Researcher: The target is YncA, an L-amino acid N-acyltransferase from Amycolatopsis, or possibly one domain of it.

Target sequence: MDLLRIRDVEPGELGELAVLCREHAEFDRGLGEPIPPLPDDLAERLRRQIFGPTPEMWCLVAALGDELVGYASYCWVPSTWRGERYVLLDCLYVREGVRGRAVGRKLFDAGAARARELGAERMQWQTPRENHAGQRFYERLGAHGVGKLRYTVKL

The starting design is a 94-residue minibinder: GVTYDSANAIYQRLLVLTYRAWKRYKKSGKESDKRRFRRIEVVYLNFDELGWDMEANAKAGDGENAAATRAALQERGRSLVADYDRLLAALAAE

Here is the predicted structure of the unmutated complex.
Amino acid sequence: MDLLRIRDVEPGELGELAVLCREHAEFDRGLGEPIPPLPDDLAERLRRQIFGPTPEMWCLVAALGDELVGYASYCWVPSTWRGERYVLLDCLYVREGVRGRAVGRKLFDAGAARARELGAERMQWQTPRENHAGQRFYERLGAHGVGKLRYTVKL
Amino acid sequence: GVTYDSANAIYQRLLVLTYRAWKRYKKSGKESDKRRFRRIEVVYLNFDELGWDMEANAKAGDGENAAATRAALQERGRSLVADYDRLLAALAAE
Repeated sequence: MDLLRIRDVEPGELGELAVLCREHAEFDRGLGEPIPPLPDDLAERLRRQIFGPTPEMWCLVAALGDELVGYASYCWVPSTWRGERYVLLDCLYVREGVRGRAVGRKLFDAGAARARELGAERMQWQTPRENHAGQRFYERLGAHGVGKLRYTVKL
Repeated sequence: GVTYDSANAIYQRLLVLTYRAWKRYKKSGKESDKRRFRRIEVVYLNFDELGWDMEANAKAGDGENAAATRAALQERGRSLVADYDRLLAALAAE
């Protein structure tokens, strides 16, 4: 029987990871988010970000046998007020076919444990106001949300 | 009784069944495949919730409320095992 495994993504899996990213974007569009099409060369861009000479992020995957069914991505963000870094949970997504809180929790817990091992004091993330299920999930994990507006300006 | 480990074993089997049913539905587009996926998914999600609640109960220790909750979880676990057995029988009859 194939077991669910949480592990780092491998370079040979970036095409499959890009498919999950496109599904994730489509899920967010269903919530009303104005997500433009993702780049055609996303897998190559992720290769540079994850496996380049100076990695900018790391990514965990949930694998069921030899298929990826979810992912979570993380990066360091410097904090002006603390003079140190914290971990940003950039994405957390699980395929519809295995959408249950335990798969997402395993991804989250593994990422939090890795962040702790790397010396991070905290991990932060955002979720759409319309993602009520996601909000309940995070609160059950002991997280506390604060309302803010995210502003964007084109440069 | 239903233990965390026995519930988790069923949960892992349900995860595979649910994913396979979802893939079949996504490939076929048929409403019958969607209904089959949703039937499996309901049992899967109920075991997912049972696992969460068993973990939370274990964290609460042996207090009065934890003991009452443990008894309720056992009753819920027995009912869910019966649902799982009925699901397996239905799938075997296909």

Where does it sit?

Modeller: Its first two helices lie across the target's loop from Arg95 to Arg101. The site also takes in the target's N-terminus, strand residues Leu64, Glu67 and Val69, and helical residues including Ala102, Arg105, Lys106 and Arg140. Every structure and binding outcome here is a computer prediction, not a measurement.

Researcher: The first trial is Tyr44→Lys, in binder helix 2. The tyrosine rests on target Val98 and hydrogen-bonds to its backbone. How does the variant stack up against the starting design, our current lead?

Modeller: Roughly level in predicted binding, so it is not kept. Lysine bonds to the backbone of target Arg99 instead, which may make up for the lost contact.

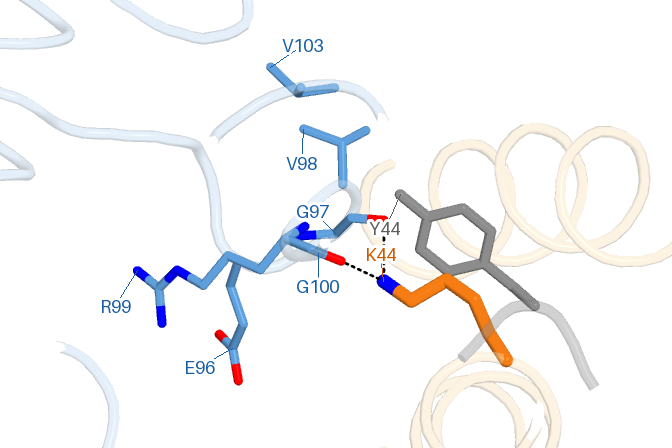
Tyr44→Lys beside target Val98 and Arg99, with the old side chain gray, the new one orange and target residues blue. In every panel, a dashed line is a polar contact in that particular model; the discussion ignores those that don't recur across predictions.

Researcher: Next come Thr18→Ser, Leu45→Asn and Trp52→Asp. Thr18 grazes target Gly97, Leu45 grazes Arg99 and Gly100, and Trp52 lies against Arg101, Arg105, Phe137, Arg140 and Leu141. Would this variant lose grip?

Modeller: No, its predicted grip stays about the same, and the lead stands. Asp52 only brushes Arg105, but Ser18 bonds to the Gly97 backbone, and binder Asn8 and Gln12 engage the target's N-terminus. Those gains may offset the missing ring.

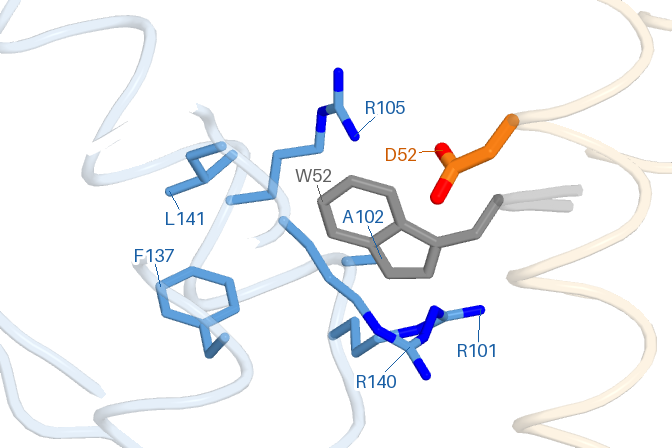
Trp52→Asp near target Arg101, Arg105, Phe137, Arg140 and Leu141.

Researcher: In helix 2, Glu41 has no steady target contact, while Glu55 forms a salt bridge with target Arg105. Which way does affinity move with Glu41→Asp and Glu55→Pro?

Modeller: Downward, in the prediction, so both are dropped. Neither new residue holds the target, and binder Trp22 and Lys23 lose contacts. The previous trial also lost the Arg105 bridge yet stayed level, so proline distorting the helix is a plausible cause, though it is not isolated.

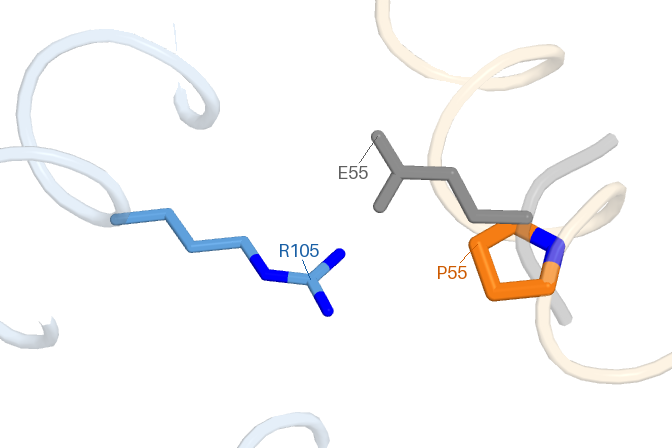
Glu55→Pro beside target Arg105.

Researcher: Binder Asp48 sits against target Gly100 and Arg101 and bonds to the backbone of Arg101 and Ala102. Glu49 pairs with Arg101 and Arg140. How would you rate Asp48→Glu with Glu49→Ser?

Modeller: Most likely null for predicted affinity, and the lead is unchanged. Glu48 keeps the backbone bonds, while Ser49 lets go of the target. The salt bridges at 49 seem dispensable here.

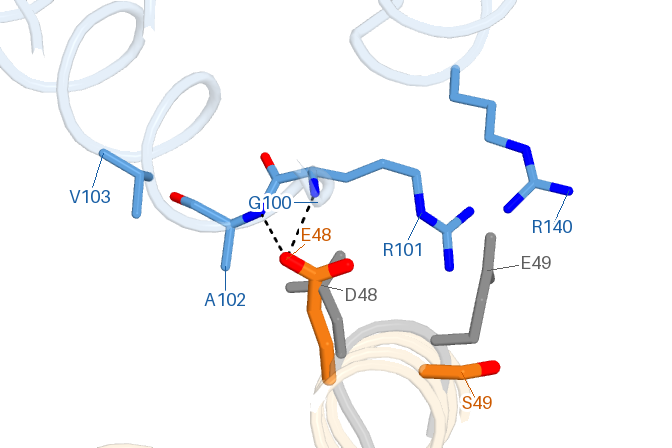
Asp48→Glu and Glu49→Ser near target Gly100, Arg101, Ala102 and Arg140.

Researcher: Tyr11, in binder helix 1, leans on target Ala102. Does Tyr11→Trp improve or worsen binding?

Modeller: It improves predicted binding, and this becomes the current lead. Trp11 reaches target Leu4, Val103 and Lys106 as well as Ala102. The larger ring probably buries more of this mostly nonpolar patch, outweighing the polar links to target Glu96 that binder Trp22 and Arg38 lose.

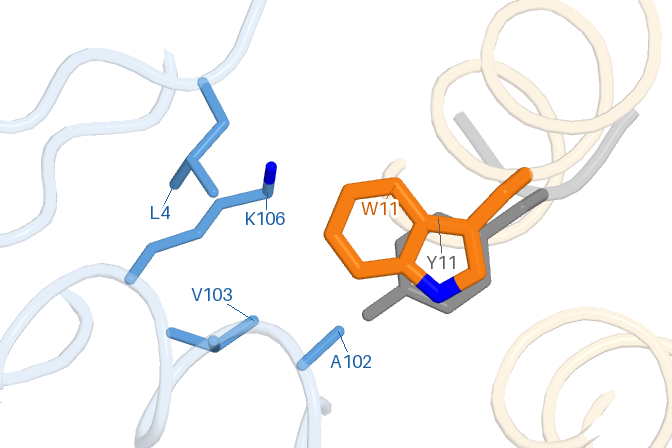
Tyr11→Trp among target Leu4, Ala102, Val103 and Lys106.

Researcher: Arg13, also in helix 1, has no steady target contact in the current lead. How does Arg13→Phe compare?

Modeller: About level in modelled binding, so it is set aside. Phe13 finds no partner either, although binder Val16 now meets target Leu3. A nonpolar ring presumably offers little with nothing to lie against.

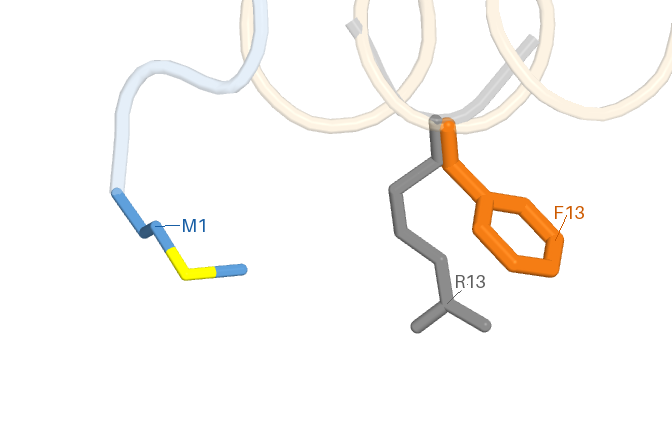
Arg13→Phe near target Met1.

Researcher: Would Arg13→Lys, which keeps the charge at that unengaged position, loosen the grip?

Modeller: No, the expected grip is about the same, and Arg13 stays. Lysine also makes no lasting contact, suggesting that this position contributes little to the interface.

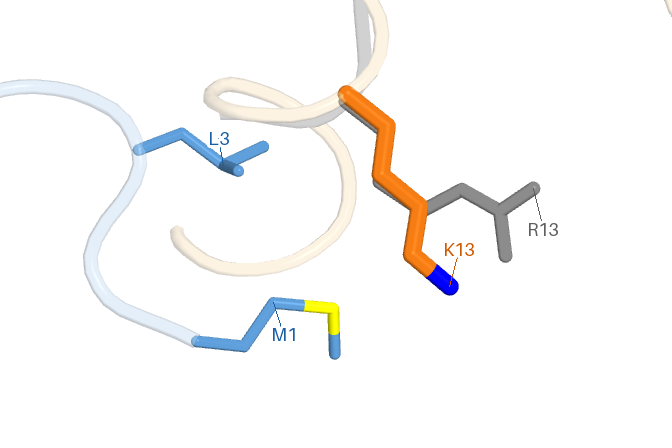
Arg13→Lys near target Met1 and Leu3.

Researcher: Now Tyr19→Phe, Lys23→Gln and Asn57→Phe. Tyr19 covers target Leu64, Glu67, Val69 and Val98, and hydrogen-bonds to Glu67 and Arg95. Lys23 forms a salt bridge with Glu67, and Asn57 has no steady partner. Where does affinity go?

Modeller: Predicted affinity stays put, as does the lead. Phe19 covers the same residues without the hydrogen bonds, Gln23 hydrogen-bonds to Glu67, and Phe57 stays free. At 19, the ring appears to matter more than the hydroxyl.

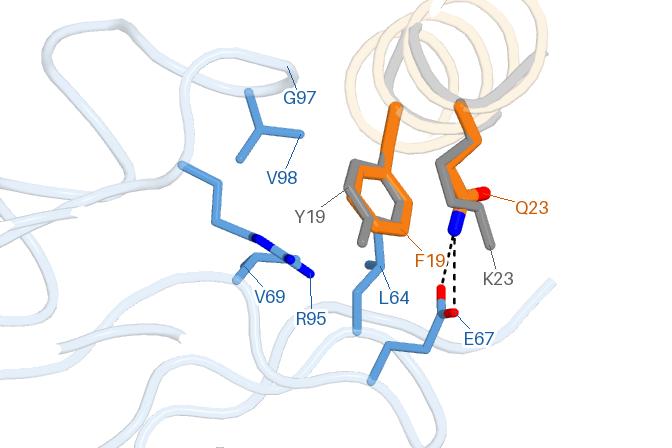
Tyr19→Phe and Lys23→Gln near target Leu64, Glu67, Val69, Arg95 and Val98.

Researcher: Tyr44 holds target Val98, and Asp48 bonds to the backbone of Arg101 and Ala102. Is Tyr44→His with Asp48→Glu positive, negative or null?

Modeller: Most likely negative for predicted affinity, so it is not kept. Glu48 preserves its bonds, but His44 merely brushes Arg99, and binder Trp52 loses target Phe137. Glu48 was tolerated in an earlier combination, so suspicion falls on histidine, which lacks the backbone bond that both tyrosine and lysine make.

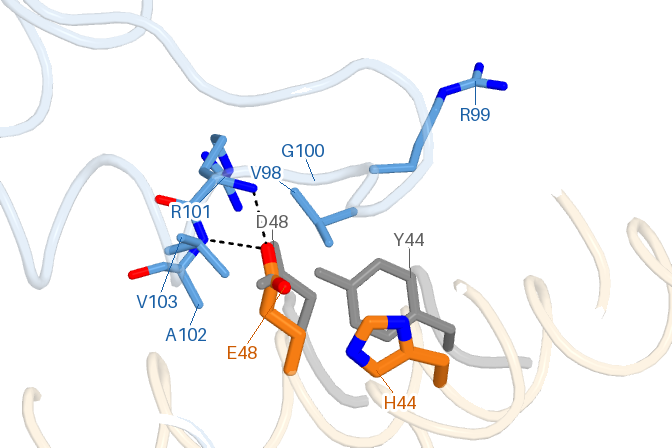
Tyr44→His and Asp48→Glu along target Val98 to Val103.

Researcher: Take Trp11→Phe, Arg13→Met and Trp52→Gln. Trp11 spans target Leu4, Ala102, Val103 and Lys106, Arg13 is free, and Trp52 covers the patch around Arg105 and Phe137. Does binding improve or worsen?

Modeller: Neither; the prediction looks neutral, and the lead stands. Phe11 keeps only Ala102, and Met13 grazes Leu3. Gln52 lies against Arg101 and Arg105, hydrogen-bonding to the latter. Binder Gln12 gains bonds to the backbone of target Leu3 and Leu4, so new polar contacts may balance the smaller buried surface.

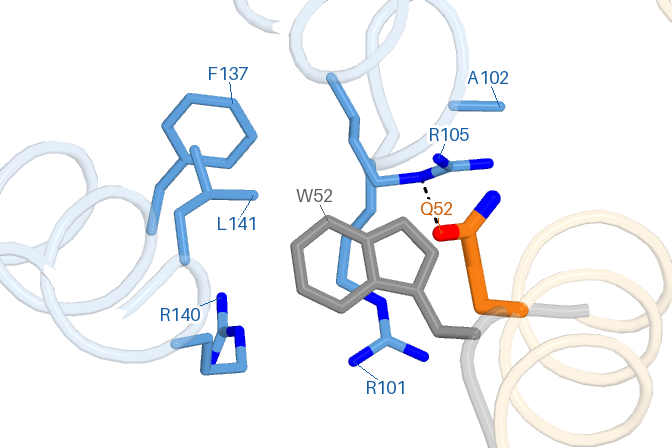
Trp52→Gln near target Arg101, Arg105, Phe137, Arg140 and Leu141.

Researcher: Binder Asn8 brushes target Lys106, Trp22 lies along Arg95, Glu96 and Gly97, and Trp52 covers its usual patch. How does Asn8→Arg with Trp22→Lys and Trp52→Asp stack up?

Modeller: Far behind the current lead in predicted binding, and it is dropped. Arg8 grazes Ala102, Lys22 keeps only Gly97, and Asp52 forms salt bridges with Arg101, Arg105 and Arg140. Asp52 appeared earlier in a level variant, so likelier culprits are the lost ring at 22 and the positive charges added near a basic surface, though neither is isolated.

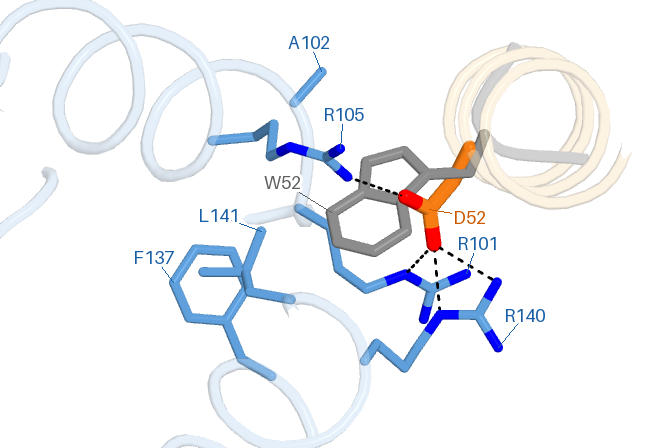
Trp52→Asp among target Arg101, Arg105, Phe137 and Arg140.

Researcher: Asn8 only just reaches target Lys106, and Leu45 skims Arg99 and Gly100. Would Asn8→Glu with Leu45→Lys lose grip?

Modeller: No, its predicted grip tightens, and it becomes the current lead, carrying Trp11 along. Glu8 forms a salt bridge with Lys106, while Lys45 just brushes Arg99. Binder Gln12 also bonds to the target's Leu4 backbone, and Tyr19 and Arg20 meet Met1. The new charge pair is the simplest explanation, but the mutations arrive together.

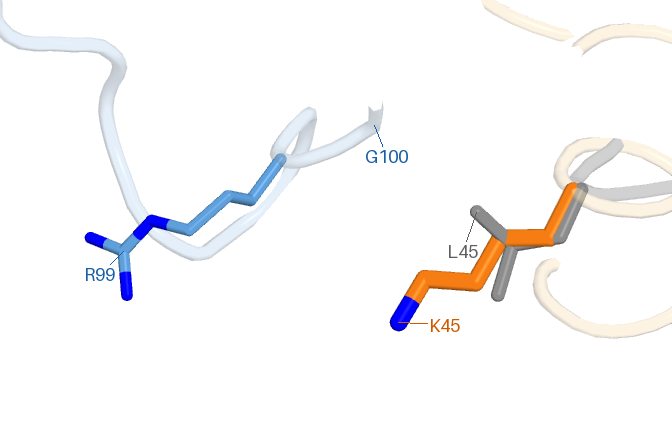
Leu45→Lys beside target Arg99 and Gly100.

Researcher: Tyr19 now touches target Met1 besides its patch around Val69 and its bonds to Glu67 and Arg95. Glu49 pairs with Arg101 and Arg140. Which way does affinity move with Tyr19→Phe and Glu49→Asp?

Modeller: Essentially nowhere in the prediction, so the lead holds. Phe19 gives up Met1 and the hydrogen bonds but keeps its main patch, and the shorter Asp49 pairs only with Arg101. The lost contacts seem peripheral.

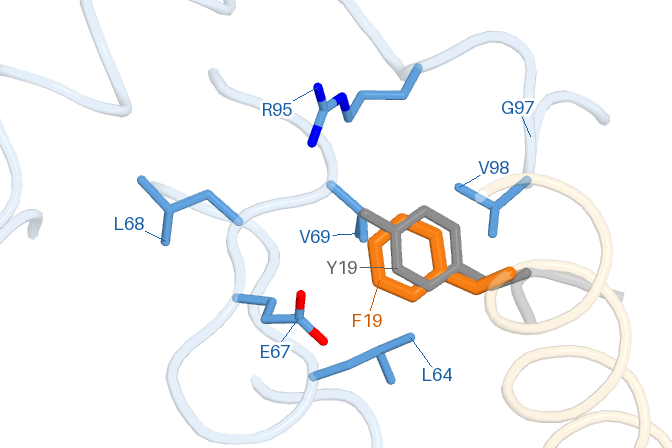
Tyr19→Phe near target Leu64, Glu67, Val69, Arg95 and Val98.

Researcher: In helix 2, Asp48 bonds to the target backbone at Arg101 and Ala102, Glu49 pairs with Arg101 and Arg140, and Glu55 with Arg105. How do you rate Asp48→Tyr, Glu49→Gln and Glu55→Gln together?

Modeller: Most likely strongly negative for predicted affinity, so none is kept. Tyr48 touches Arg101 and Ala102 without the backbone bonds, both glutamines disengage, and binder Tyr44 loses its bond to Val98. A carboxylate suits the exposed backbone NH groups at the start of a helix, so losing Asp48 may be central. Removing so much negative charge opposite arginines could also contribute.

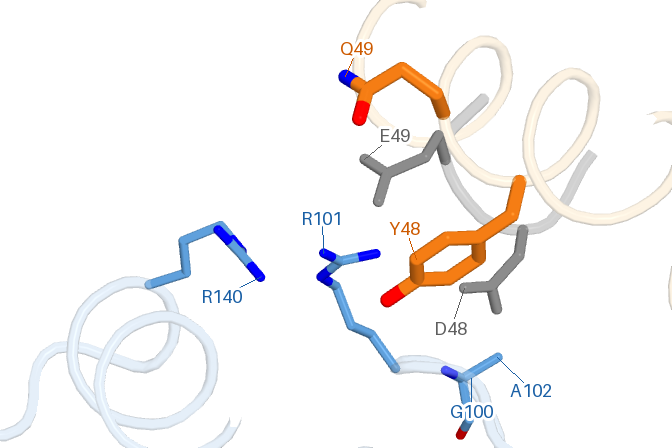
Asp48→Tyr and Glu49→Gln near target Gly100, Arg101, Ala102 and Arg140.

Researcher: Does Glu49→Asp alone improve or worsen binding, given the glutamate's links to target Arg101 and Arg140?

Modeller: Neither; predicted binding looks neutral, and the lead remains. Asp49 keeps Arg101 and loses Arg140. As with serine earlier, the reach to Arg140 appears optional.

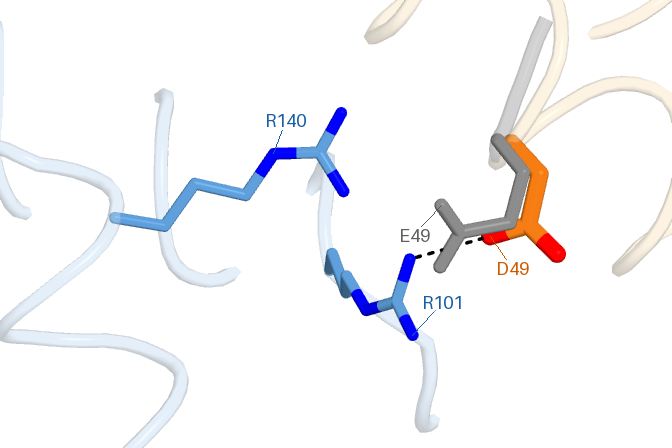
Glu49→Asp beside target Arg101 and Arg140.

Researcher: Binder Gln12 touches target Leu3 and bonds to the Leu4 backbone, Tyr44 holds Val98, and Asp53 pairs with Arg140. How does Gln12→Met with Tyr44→Glu and Asp53→Glu compare?

Modeller: Far behind in modelled binding, and it is discarded. Met12 touches Leu4 without a hydrogen bond, Glu44 disengages, and Glu53 only brushes Arg140. Contacts with target Met1 also fade. Losing backbone bonds from both helices may explain it, echoing His44, but no single mutation can be blamed.

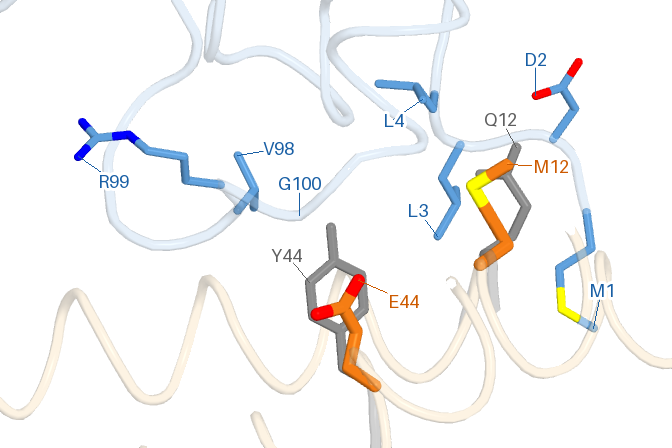
Gln12→Met and Tyr44→Glu near target Leu3, Leu4, Val98 and Arg99.

Researcher: Tyr4, early in helix 1, has no steady target contact. Would Tyr4→Phe loosen the grip?

Modeller: No, the computed grip is about the same, so Tyr4 stays. Phe4 also misses the target, so the hydroxyl probably has no role in the interface.

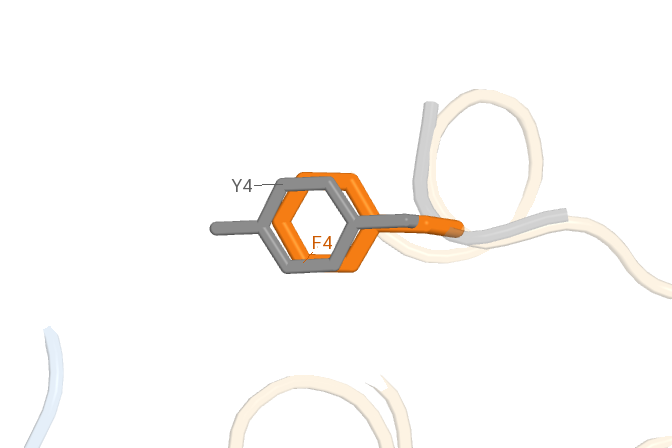
Tyr4→Phe, with no target residue close enough to be drawn.

Researcher: Consider Tyr19→Phe, Glu49→Asp and Gly51→Leu. Tyr19 covers the patch around target Val69 and bonds to Glu67 and Arg95, Glu49 pairs with Arg101 and Arg140, and Gly51, in helix 2, has no steady partner. Which way does affinity move?

Modeller: Upward, by prediction, making this the current lead. Phe19 keeps its main patch and Asp49 keeps Arg101. That pair was neutral on the same lead, which points to Leu51. It has no steady target contact, so contacts do not explain the gain. Replacing flexible glycine may steady the helix next to Trp52.

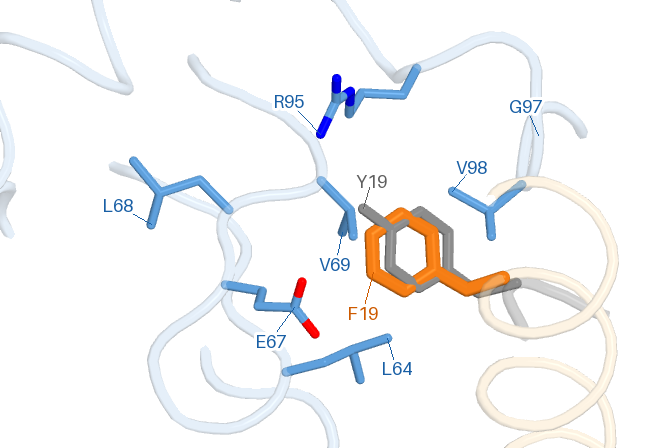
Tyr19→Phe against target Leu64, Glu67, Val69, Arg95 and Val98.

Researcher: Which design is best overall?

Modeller: That one, carrying Asn8→Glu, Tyr11→Trp, Tyr19→Phe, Leu45→Lys, Glu49→Asp and Gly51→Leu. Its predicted binding is far better than the start's, and its modelled interface is confident.

Its sequence: GVTYDSAEAIWQRLLVLTFRAWKRYKKSGKESDKRRFRRIEVVYKNFDDLLWDMEANAKAGDGENAAATRAALQERGRSLVADYDRLLAALAAE

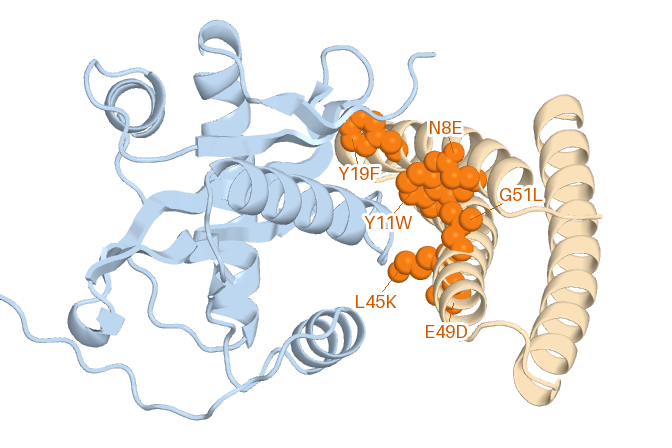
The final complex, with the target pale blue, the binder pale orange and side chains that differ from the start as orange spheres.

Researcher: What does this target want from a binder?

Modeller: On helix 1, the predictions favor broad nonpolar coverage: tryptophan at 11 against target Leu4, Ala102 and Val103, Leu15 beside it, an aromatic ring at 19 over Leu64, Val69 and Val98, and Trp22 along the loop. An acid at 8 complements target Lys106, and Gln12 bonds to the Leu4 backbone.

On helix 2, they favor a backbone hydrogen-bond partner at 44, such as tyrosine or lysine, a carboxylate at 48, and leucine over glycine at 51. Acids at 49, 53 and 55 face the target's arginines, though individual salt bridges seem expendable. Trp52 covers a wide patch, yet polar replacements are tolerated in some combinations. Positions 4 and 13 appear to matter little.

Judging from combined mutations, the predictions argue against proline at 55, histidine or glutamate at 44, stripping the acids from helix 2, and putting positive charge at 8 while giving up the ring at 22.